The nanobody in this run covers a stretch of beta strands, and the loops beside them, on a DUF2218 domain-containing protein from Rhizobiaceae. The surface mixes hydrophobic side chains with polar and charged ones.

Target sequence: MREGATLFLTENGGKYLLQLCKHFAHKIAVEQVDDCAELRFSCGTGYLKSAPDGLHIRVVSADDADLAKTKHVIEGHLLRFAFRENAGPLHWTDF

Starting nanobody: EVQLVESGGGLVQPGGSLRLSCAASGYTFSLLSMGWYRQAPGKGREFVAAIDVGGNTRYADSVKGRFTISRDNSKNTVYLQMNSLRAEDTAVYYCAATSVYNIDEEYWGQGTQVTVSS

Structure prediction before any mutation:
């Protein structure tokens, strides 16, 4: 199993967590409880947590190729939702 | 376990400056997202600034342009440079860390007092 993590610094972490959950709810298994969410894609699972500093994201996949896909699907939608913040690419740390 | 020790607090006049430091131990510092929070008497703890592992920063609106967060991974230390201090900045300032491995793991320092008074 391969893992990666990132933090999107934003005051709107809770808002984006809910937007991601709502967007994917018709497409994948989504579980959302309090400030946490789990998004289960075919390529991997995203674990989201909103906090005062921003939106914390951890991804887990079977291999590096699927890990990259899982990062891309989450990051791409997040940055689209956060268009007005002019955020650049997220900095991912892999394990 | 991560341990965080703040220093650099004190008494300062309005318009003055202070630099807070937070030394971290017990973990690989380059894998910690770091932040500063503060709590004034009778109020809840509020976000001040954060710096992620890649060096990106975010500030609360109330401190933007006056405070600067930075990190020195060679010294396992995060800093908060506080300029143009105001009476409303008076609070206990806390250093916080979150591990990139386990986003539920959150570590806090004991706090350092900052008092801005004439």
């Amino acid at each position: 199993m391969r893992e990666g993590a990132t933090l999107f610094l934003t005051e709107n972490g809770g808002k984006y967590l809910l937007q991601l959950c709502k967007h994917f709810a018709h497409k994948i298994a989504v579980e959302q409880v309090d400030d946490c969410a789990e998004l289960r894609f075919s390529c991997g699972t995203g674990y989201l947590k909103s906090a005062p500093d921003g939106l914390h994201i951890r991804v887990v996949s079977a291999d590096d190729a699927d890990l990259a896909k899982t990062k891309h699907v989450i990051e791409g939608h997040l940055l689209r939702f956060a268009f007005r913040e002019n955020a650049g690419p997220l900095h991912w740390t892999d394990f | 376990e991560v341990q965080l020790v703040e220093s650099g607090g004190g008494l300062v006049q309005p318009g003055g400056s202070l630099r807070l430091s937070c030394a971290a131990s017990g973990y690989t510092f380059s894998l910690l997202s770091m932040g500063w929070y503060r709590q004034a008497p009778g109020k809840g703890r509020e976000f001040v600034a954060a710096i992620d592992v890649g060096g990106n920063t975010r500030y609360a609106d109330s401190v933007k342009g006056r405070f600067t967060i930075s990190r020195d991974n060679s010294k396992n230390t995060v800093y908060l440079q506080m300029n143009s201090l105001r009476a409303e900045d008076t609070a206990v300032y806390y250093c916080a860390a979150t591990s990139v491995y386990n986003i539920d793991e959150e570590y806090w320092g004991q706090g350092t007092q900052v008092t801005v008074s004439s």

All structures and effects described here are computed, not measured. Residues are numbered sequentially along each chain, not by an antibody scheme. Mutations are always in the binder, and each design is built on and compared with the best so far, called the template.

What happens with Gly54Asp + Tyr101Val + Ile103Leu, one mutation in CDR2 and two in CDR3?

Result: Predicted binding is weaker. In the template, Tyr101 rests on target Phe95, Ile103 meets target His56, and Gly54 only grazes target His91. The mutant has no reliable modelled pose, so the loss cannot be traced to any one change.

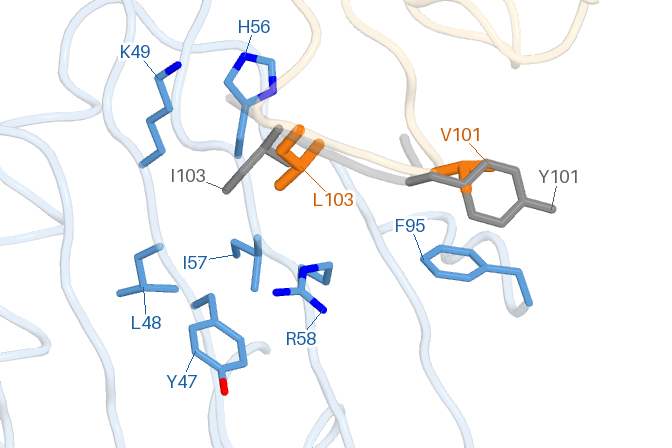
Ile103Leu and Tyr101Val near target His56, Arg58 and Phe95, with old side chains in gray, new ones in orange and target residues in blue. Throughout, dashed lines are the polar contacts of just the one model drawn; a bond that most other predictions lack is treated as absent in the text.

How does the CDR2 pair Asp52Thr + Gly54Asp fare?

Result: It scores above the starting design and becomes the template. Asp52 touched target Leu9, whereas Thr52 reaches both Leu7 and Leu9. An uncharged side chain with a methyl group plausibly suits these leucines better than a carboxylate. Asp54 also makes fuller contact with target His91, so either mutation could be responsible.

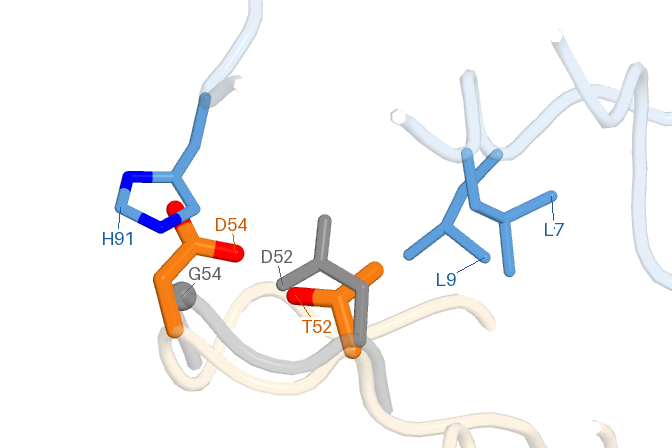
Asp52Thr and Gly54Asp with target Leu7, Leu9 and His91.

What does Asp104Phe do in CDR3?

Result: Predicted binding is much stronger, and this design is the new template. Asp104 hardly reached target Cys36 and Lys49, but the phenyl ring lies against both and against Tyr47. The neighboring binder Ile103 also picks up target Ile57 and Arg58. The ring probably buries nonpolar surface, which can include the hydrocarbon stem of a lysine.

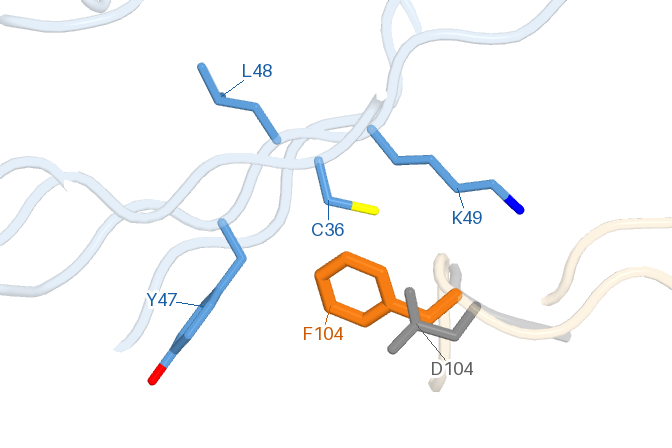
Asp104Phe with target Cys36, Tyr47, Leu48 and Lys49.

What about Ser33Ile + Asn56Glu, in CDR1 and CDR2?

Result: This design scores far below the template. Ser33 only brushed target Leu7, while Ile33 presses against Leu7 and His56. Glu56, like the asparagine before it, scarcely meets target Leu9. The contacts do not explain the drop, and touching more of the target is evidently no guarantee of a gain.

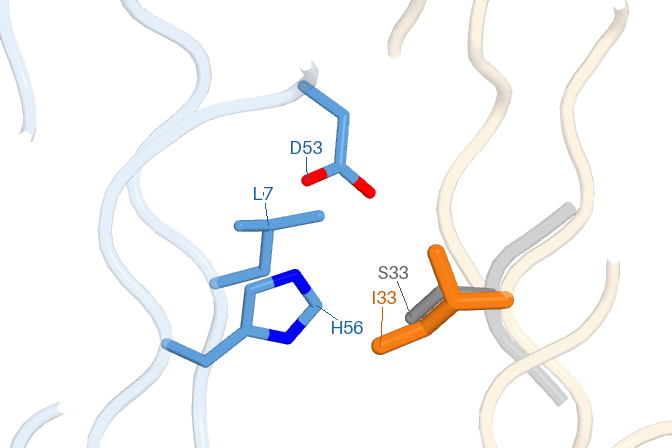
Ser33Ile with target Leu7, Asp53 and His56.

What is the effect of Tyr101Phe, which removes a hydroxyl from CDR3?

Result: Predicted binding is essentially unchanged, and the template stays. Either ring sits on target Phe95, and either residue hydrogen bonds through its backbone to target Arg58. The hydroxyl appears to contribute little here.

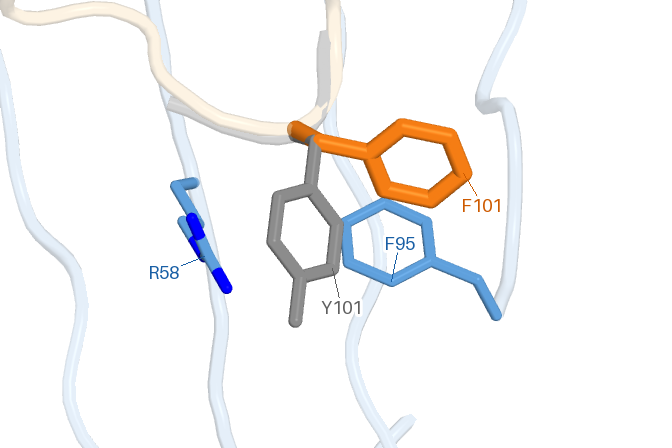
Tyr101Phe with target Arg58 and Phe95.

How does Ile103Trp, a larger side chain in CDR3, compare?

Result: It scores below the template. Ile103 lay against target His56, Ile57 and Arg58. Tryptophan gives up Ile57 and spreads onto Tyr47, Leu48 and Lys49, while binder Phe104 loses its hold on target Cys36, Tyr47 and Lys49. The bulky indole seems to gain ground at its neighbor's expense.

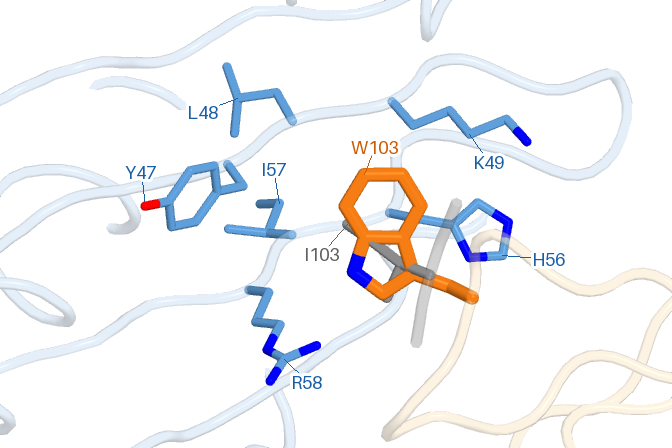
Ile103Trp with target Tyr47, Leu48, Lys49, His56, Ile57 and Arg58.

What follows from Arg58His in the binder's CDR2?

Result: Predicted binding is far weaker. Binder Arg58 lies along target Leu9, Thr10, Glu11 and Asp53 and hydrogen bonds to the backbone of Thr10, Pro52 and Asp53. With histidine, no dependable pose emerges. A shorter, mostly neutral side chain probably cannot bridge these two target loops or complement their acidic residues.

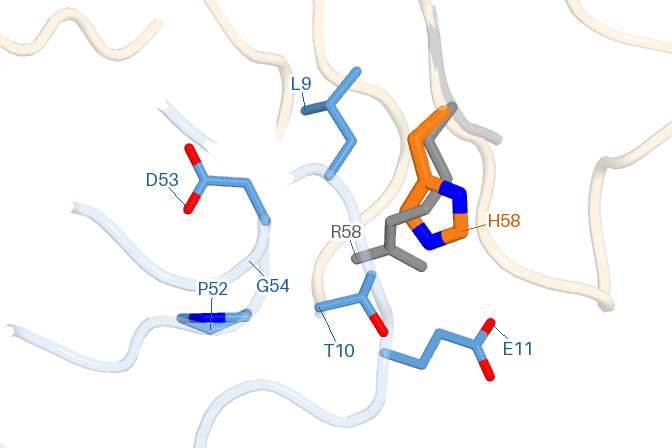
Arg58His with target Leu9, Thr10, Glu11, Pro52 and Asp53.

And Arg58His + Thr98Ser + Tyr101Ala, which adds two CDR3 mutations?

Result: This too scores far below the template. Besides removing the arginine, it trims Thr98, which touched target His56, and Tyr101, which touched target Phe95. The pose is again uncertain. Arg58His alone causes a large drop, so little can be learned about the other two.

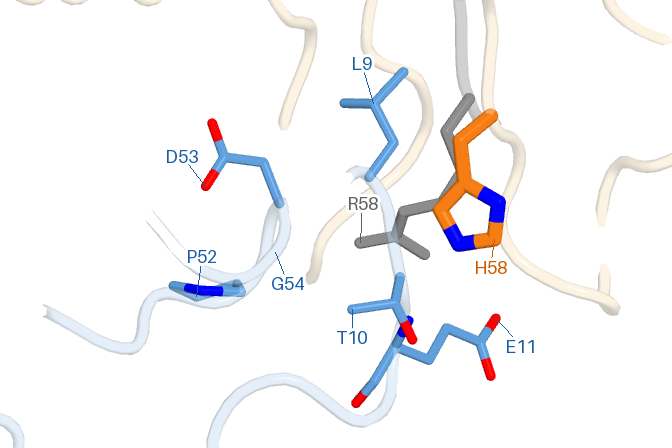
Arg58His with target Leu9 to Glu11 and Pro52 to Gly54.

What comes of Val100Phe + Tyr101Ile + Phe104Asn, all in CDR3?

Result: Predicted binding is much weaker. Val100 sat on target Thr93 and Phe95; Phe100 keeps Thr93 but trades Phe95 for Ala5, Thr6 and Leu7. Ile101 still meets Phe95 but lacks the backbone hydrogen bond to target Arg58. Asn104 replaces the ring's packing with a backbone hydrogen bond to target Lys49, and binder Ile103 gains target Tyr47. Any of the three mutations could contribute to the loss.

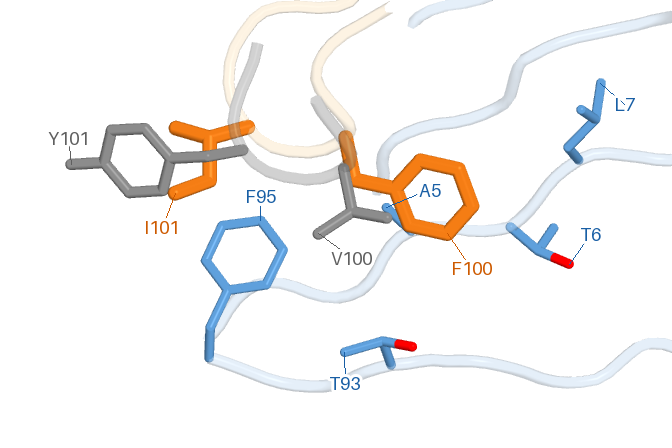
Val100Phe and Tyr101Ile with target Ala5, Thr6, Leu7, Thr93 and Phe95.

What does Phe104Asn do alone?

Result: It scores below the template. The small polar amide loses target Tyr47 and only skims Cys36 and Lys49, much as the original aspartate did. This supports a preference for a nonpolar side chain here. The drop is smaller than the preceding design's, suggesting that the changes at 100 and 101 together added to that loss.

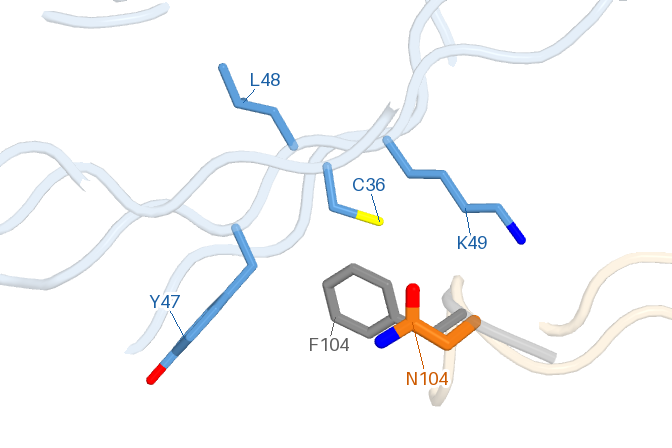
Phe104Asn with target Cys36, Tyr47, Leu48 and Lys49.

Where does Asn56Asp + Val100Leu + Phe104Leu land?

Result: It scores about level with the template, which is kept. Asp56 forms a new hydrogen bond to target His91. Leu100 holds target Thr93 and exchanges Phe95 for Ala5 and Thr6, while binder Leu31 picks up Phe95. Leu104 makes only faint contact with target Cys36 and Lys49, and binder Ile103 loses target Ile57 and Arg58. Gains may offset losses, or leucine may be a passable substitute at 104.

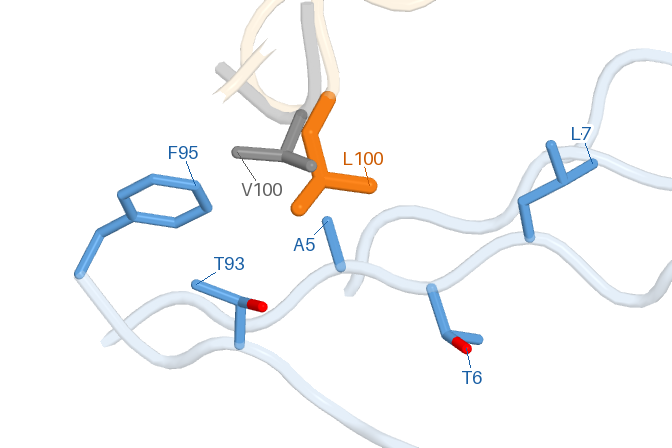
Val100Leu with target Ala5, Thr6, Leu7, Thr93 and Phe95.

How about Thr57Tyr + Arg58Asp + Phe104Met, spanning CDR2 and CDR3?

Result: Predicted binding falls far below the template's, and the complex cannot be modelled with confidence. Thr57 had little contact with target Leu9, and Phe104 covered the patch around target Tyr47. Arg58Asp is the likeliest cause, though it is not isolated: it removes the arginine's hydrogen bonds and would bring negative charge toward target Glu11 and Asp53.

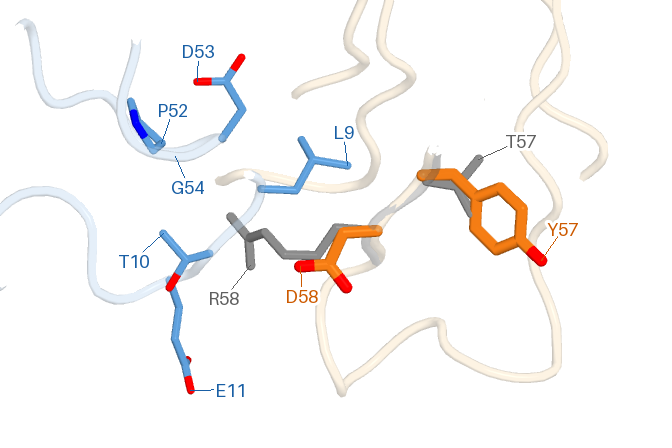
Arg58Asp and Thr57Tyr laid onto the template's pose, with target Leu9, Thr10, Glu11, Pro52 and Asp53.

What does Thr52Pro do in CDR2?

Result: The design scores far below the template. Proline touches target Leu7 and Leu9 just as threonine did, so the contacts offer no explanation. Its ring restricts the backbone and removes an amide hydrogen, which may disturb the shape of CDR2.

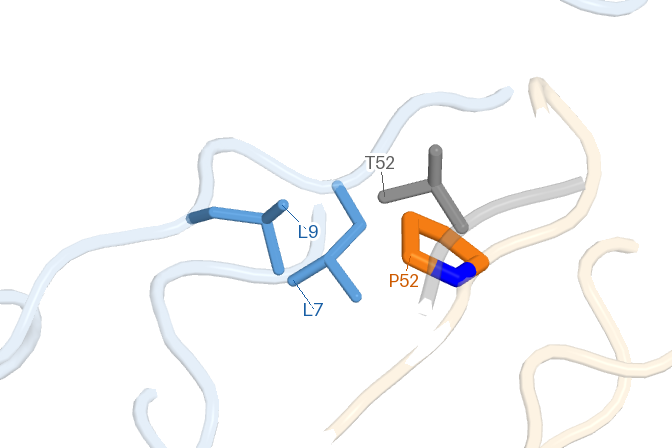
Thr52Pro with target Leu7 and Leu9.

What happens when two side chains shrink, in Asp54Ser + Phe104Gly?

Result: Predicted binding is weaker. Ser54 preserves the contact with target His91, but Gly104 leaves target Cys36 and Tyr47 and hardly meets Lys49. Binder Tyr101 gains packing and a hydrogen bond with target Glu3. Losing the ring is the more likely cause, in line with Phe104Asn.

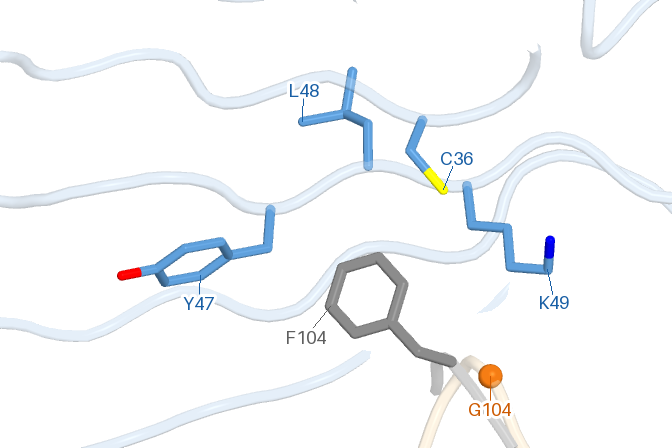
Phe104Gly with target Cys36, Tyr47, Leu48 and Lys49.

How does Asn56Arg, a positive charge in CDR2, perform?

Result: It scores about the same, and is not carried forward. Asn56 had only a glancing contact with target Leu9, while arginine reaches target His91 and hydrogen bonds to the backbone of Leu7. These contacts bring no clear benefit, perhaps because ordering a long, flexible side chain has its own cost.

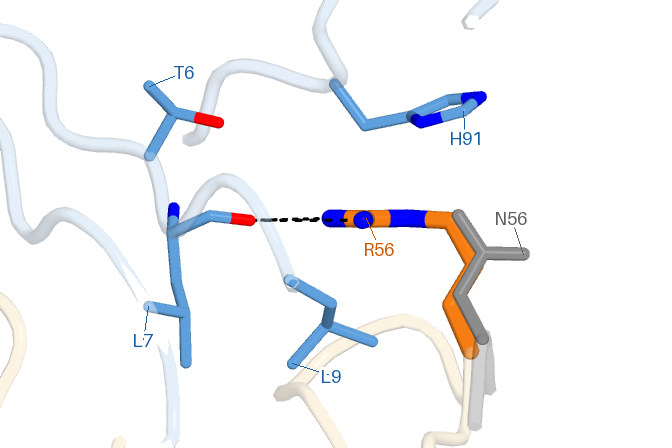
Asn56Arg with target Thr6, Leu7, Leu9 and His91.

What do the adjacent CDR3 mutations Ser99Asn + Val100Ile + Tyr101Phe do?

Result: Predicted binding is stronger, making this the template. Position 99 has no consistent target contact before or after. Ile100 keeps target Thr93 and swaps Phe95 for Ala5. Phe101 loses the backbone hydrogen bond to target Arg58 but now nestles among Glu3, Gly4, Ala5, Thr93, Asp94 and Phe95. Binder Ile103 adds target Tyr47, Leu48 and Lys49. Since Tyr101Phe alone was neutral, the gain seems to need one or both neighboring mutations, perhaps to reseat the loop.

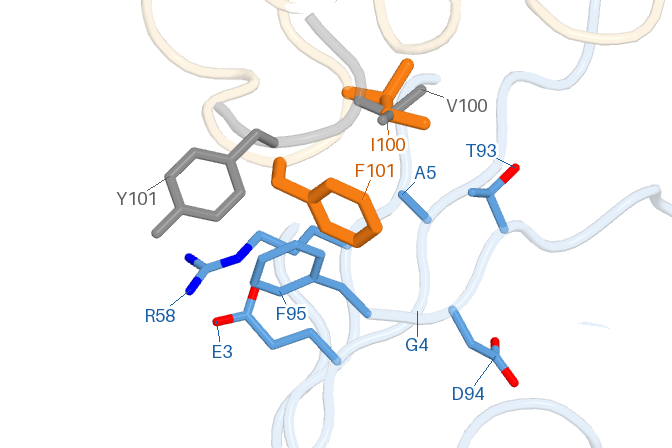
Tyr101Phe and Val100Ile with target Glu3, Gly4, Ala5, Arg58, Thr93, Asp94 and Phe95.

How does Thr98Pro + Ile103Tyr fare in the same loop?

Result: It scores far below the new template. Pro98 nearly loses target His56, and Tyr103 retains only Tyr47 and Arg58 from the isoleucine's broad footprint. Binder Ile100 leaves target Ala5 and Thr93, and Phe101 leaves Glu3. In CDR1, Leu31 gains target Thr93 and Phe95, and Ser33 gains Leu7. The proline, the bulky ring or both may have shifted CDR3.

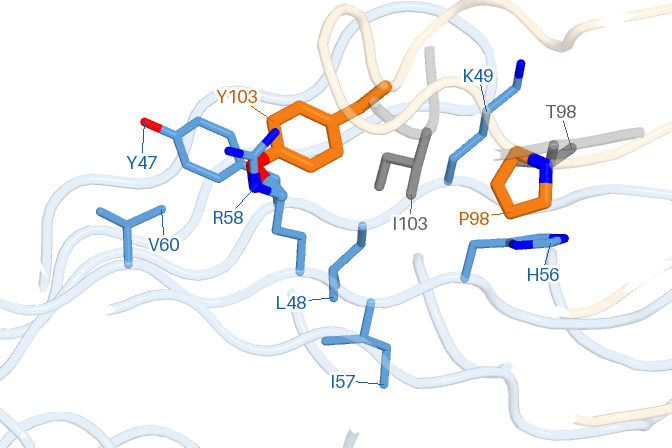
Ile103Tyr and Thr98Pro with target Tyr47, Leu48, Lys49, His56, Ile57 and Arg58.

What is the outcome of Thr52Asn + Thr57Lys + Phe101Leu?

Result: Predicted binding is much weaker. Asn52 keeps target Leu7 and Leu9 and adds a hydrogen bond to the Leu7 backbone, while position 57 remains marginal. Leu101 holds only target Thr93 and Phe95. Binder Ile100 loses target Ala5, Ile103 loses Leu48 and Lys49, and framework Asp61 comes close to the like-charged target Glu11. Reduced CDR3 packing is a plausible cause, but no mutation is isolated.

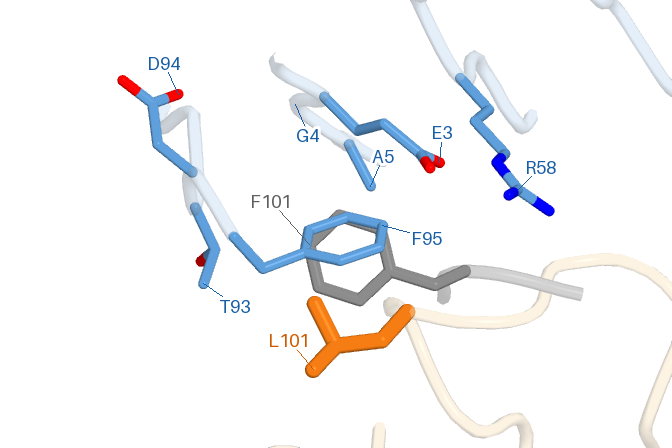
Phe101Leu with target Glu3, Gly4, Ala5, Arg58, Thr93, Asp94 and Phe95.

The best design carries Asp52Thr + Gly54Asp + Ser99Asn + Val100Ile + Tyr101Phe + Asp104Phe. It scores far above the starting nanobody, with a confidently predicted interface.

Final nanobody: EVQLVESGGGLVQPGGSLRLSCAASGYTFSLLSMGWYRQAPGKGREFVAAITVDGNTRYADSVKGRFTISRDNSKNTVYLQMNSLRAEDTAVYYCAATNIFNIFEEYWGQGTQVTVSS

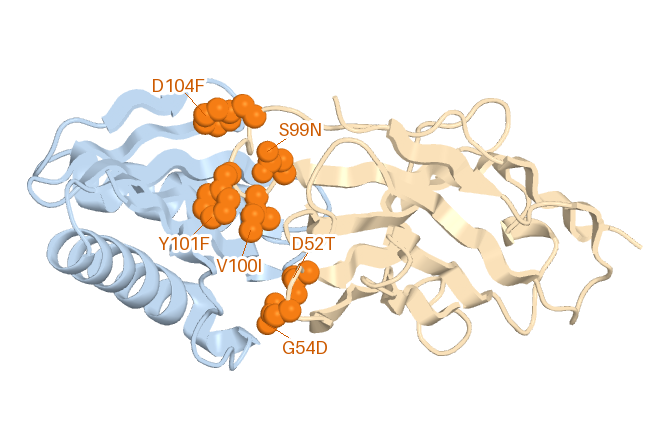
The whole final complex, with the target in pale blue, the binder in pale orange and the side chains that differ from the start as orange spheres.

On this target, the predictions favor a polar anchor combined with well-fitted hydrophobic packing. The anchor is binder Arg58, which hydrogen bonds to the backbone of two target loops near Glu11 and Asp53. Framework Tyr37 and Phe47 both rest on target Pro52, though neither is varied here. In CDR2, the favored pairing is Thr52 on target Leu7 and Leu9 with Asp54 on target His91.

In CDR3, the predictions favor phenylalanine at 104, over target Cys36, Tyr47 and Lys49, and the compact, branched isoleucine at 103. They also favor Ile100 and Phe101, introduced together with Asn99, on the strands around target Ala5, Thr93 and Phe95, while Thr98 stays against target His56.

The predictions argue against replacing binder Arg58, putting proline at 52, enlarging 103 to an aromatic ring, or leaving 104 small or polar. Extra contacts from position 56 bring no clear predicted gain, and a new contact anywhere is best weighed against what neighboring residues lose.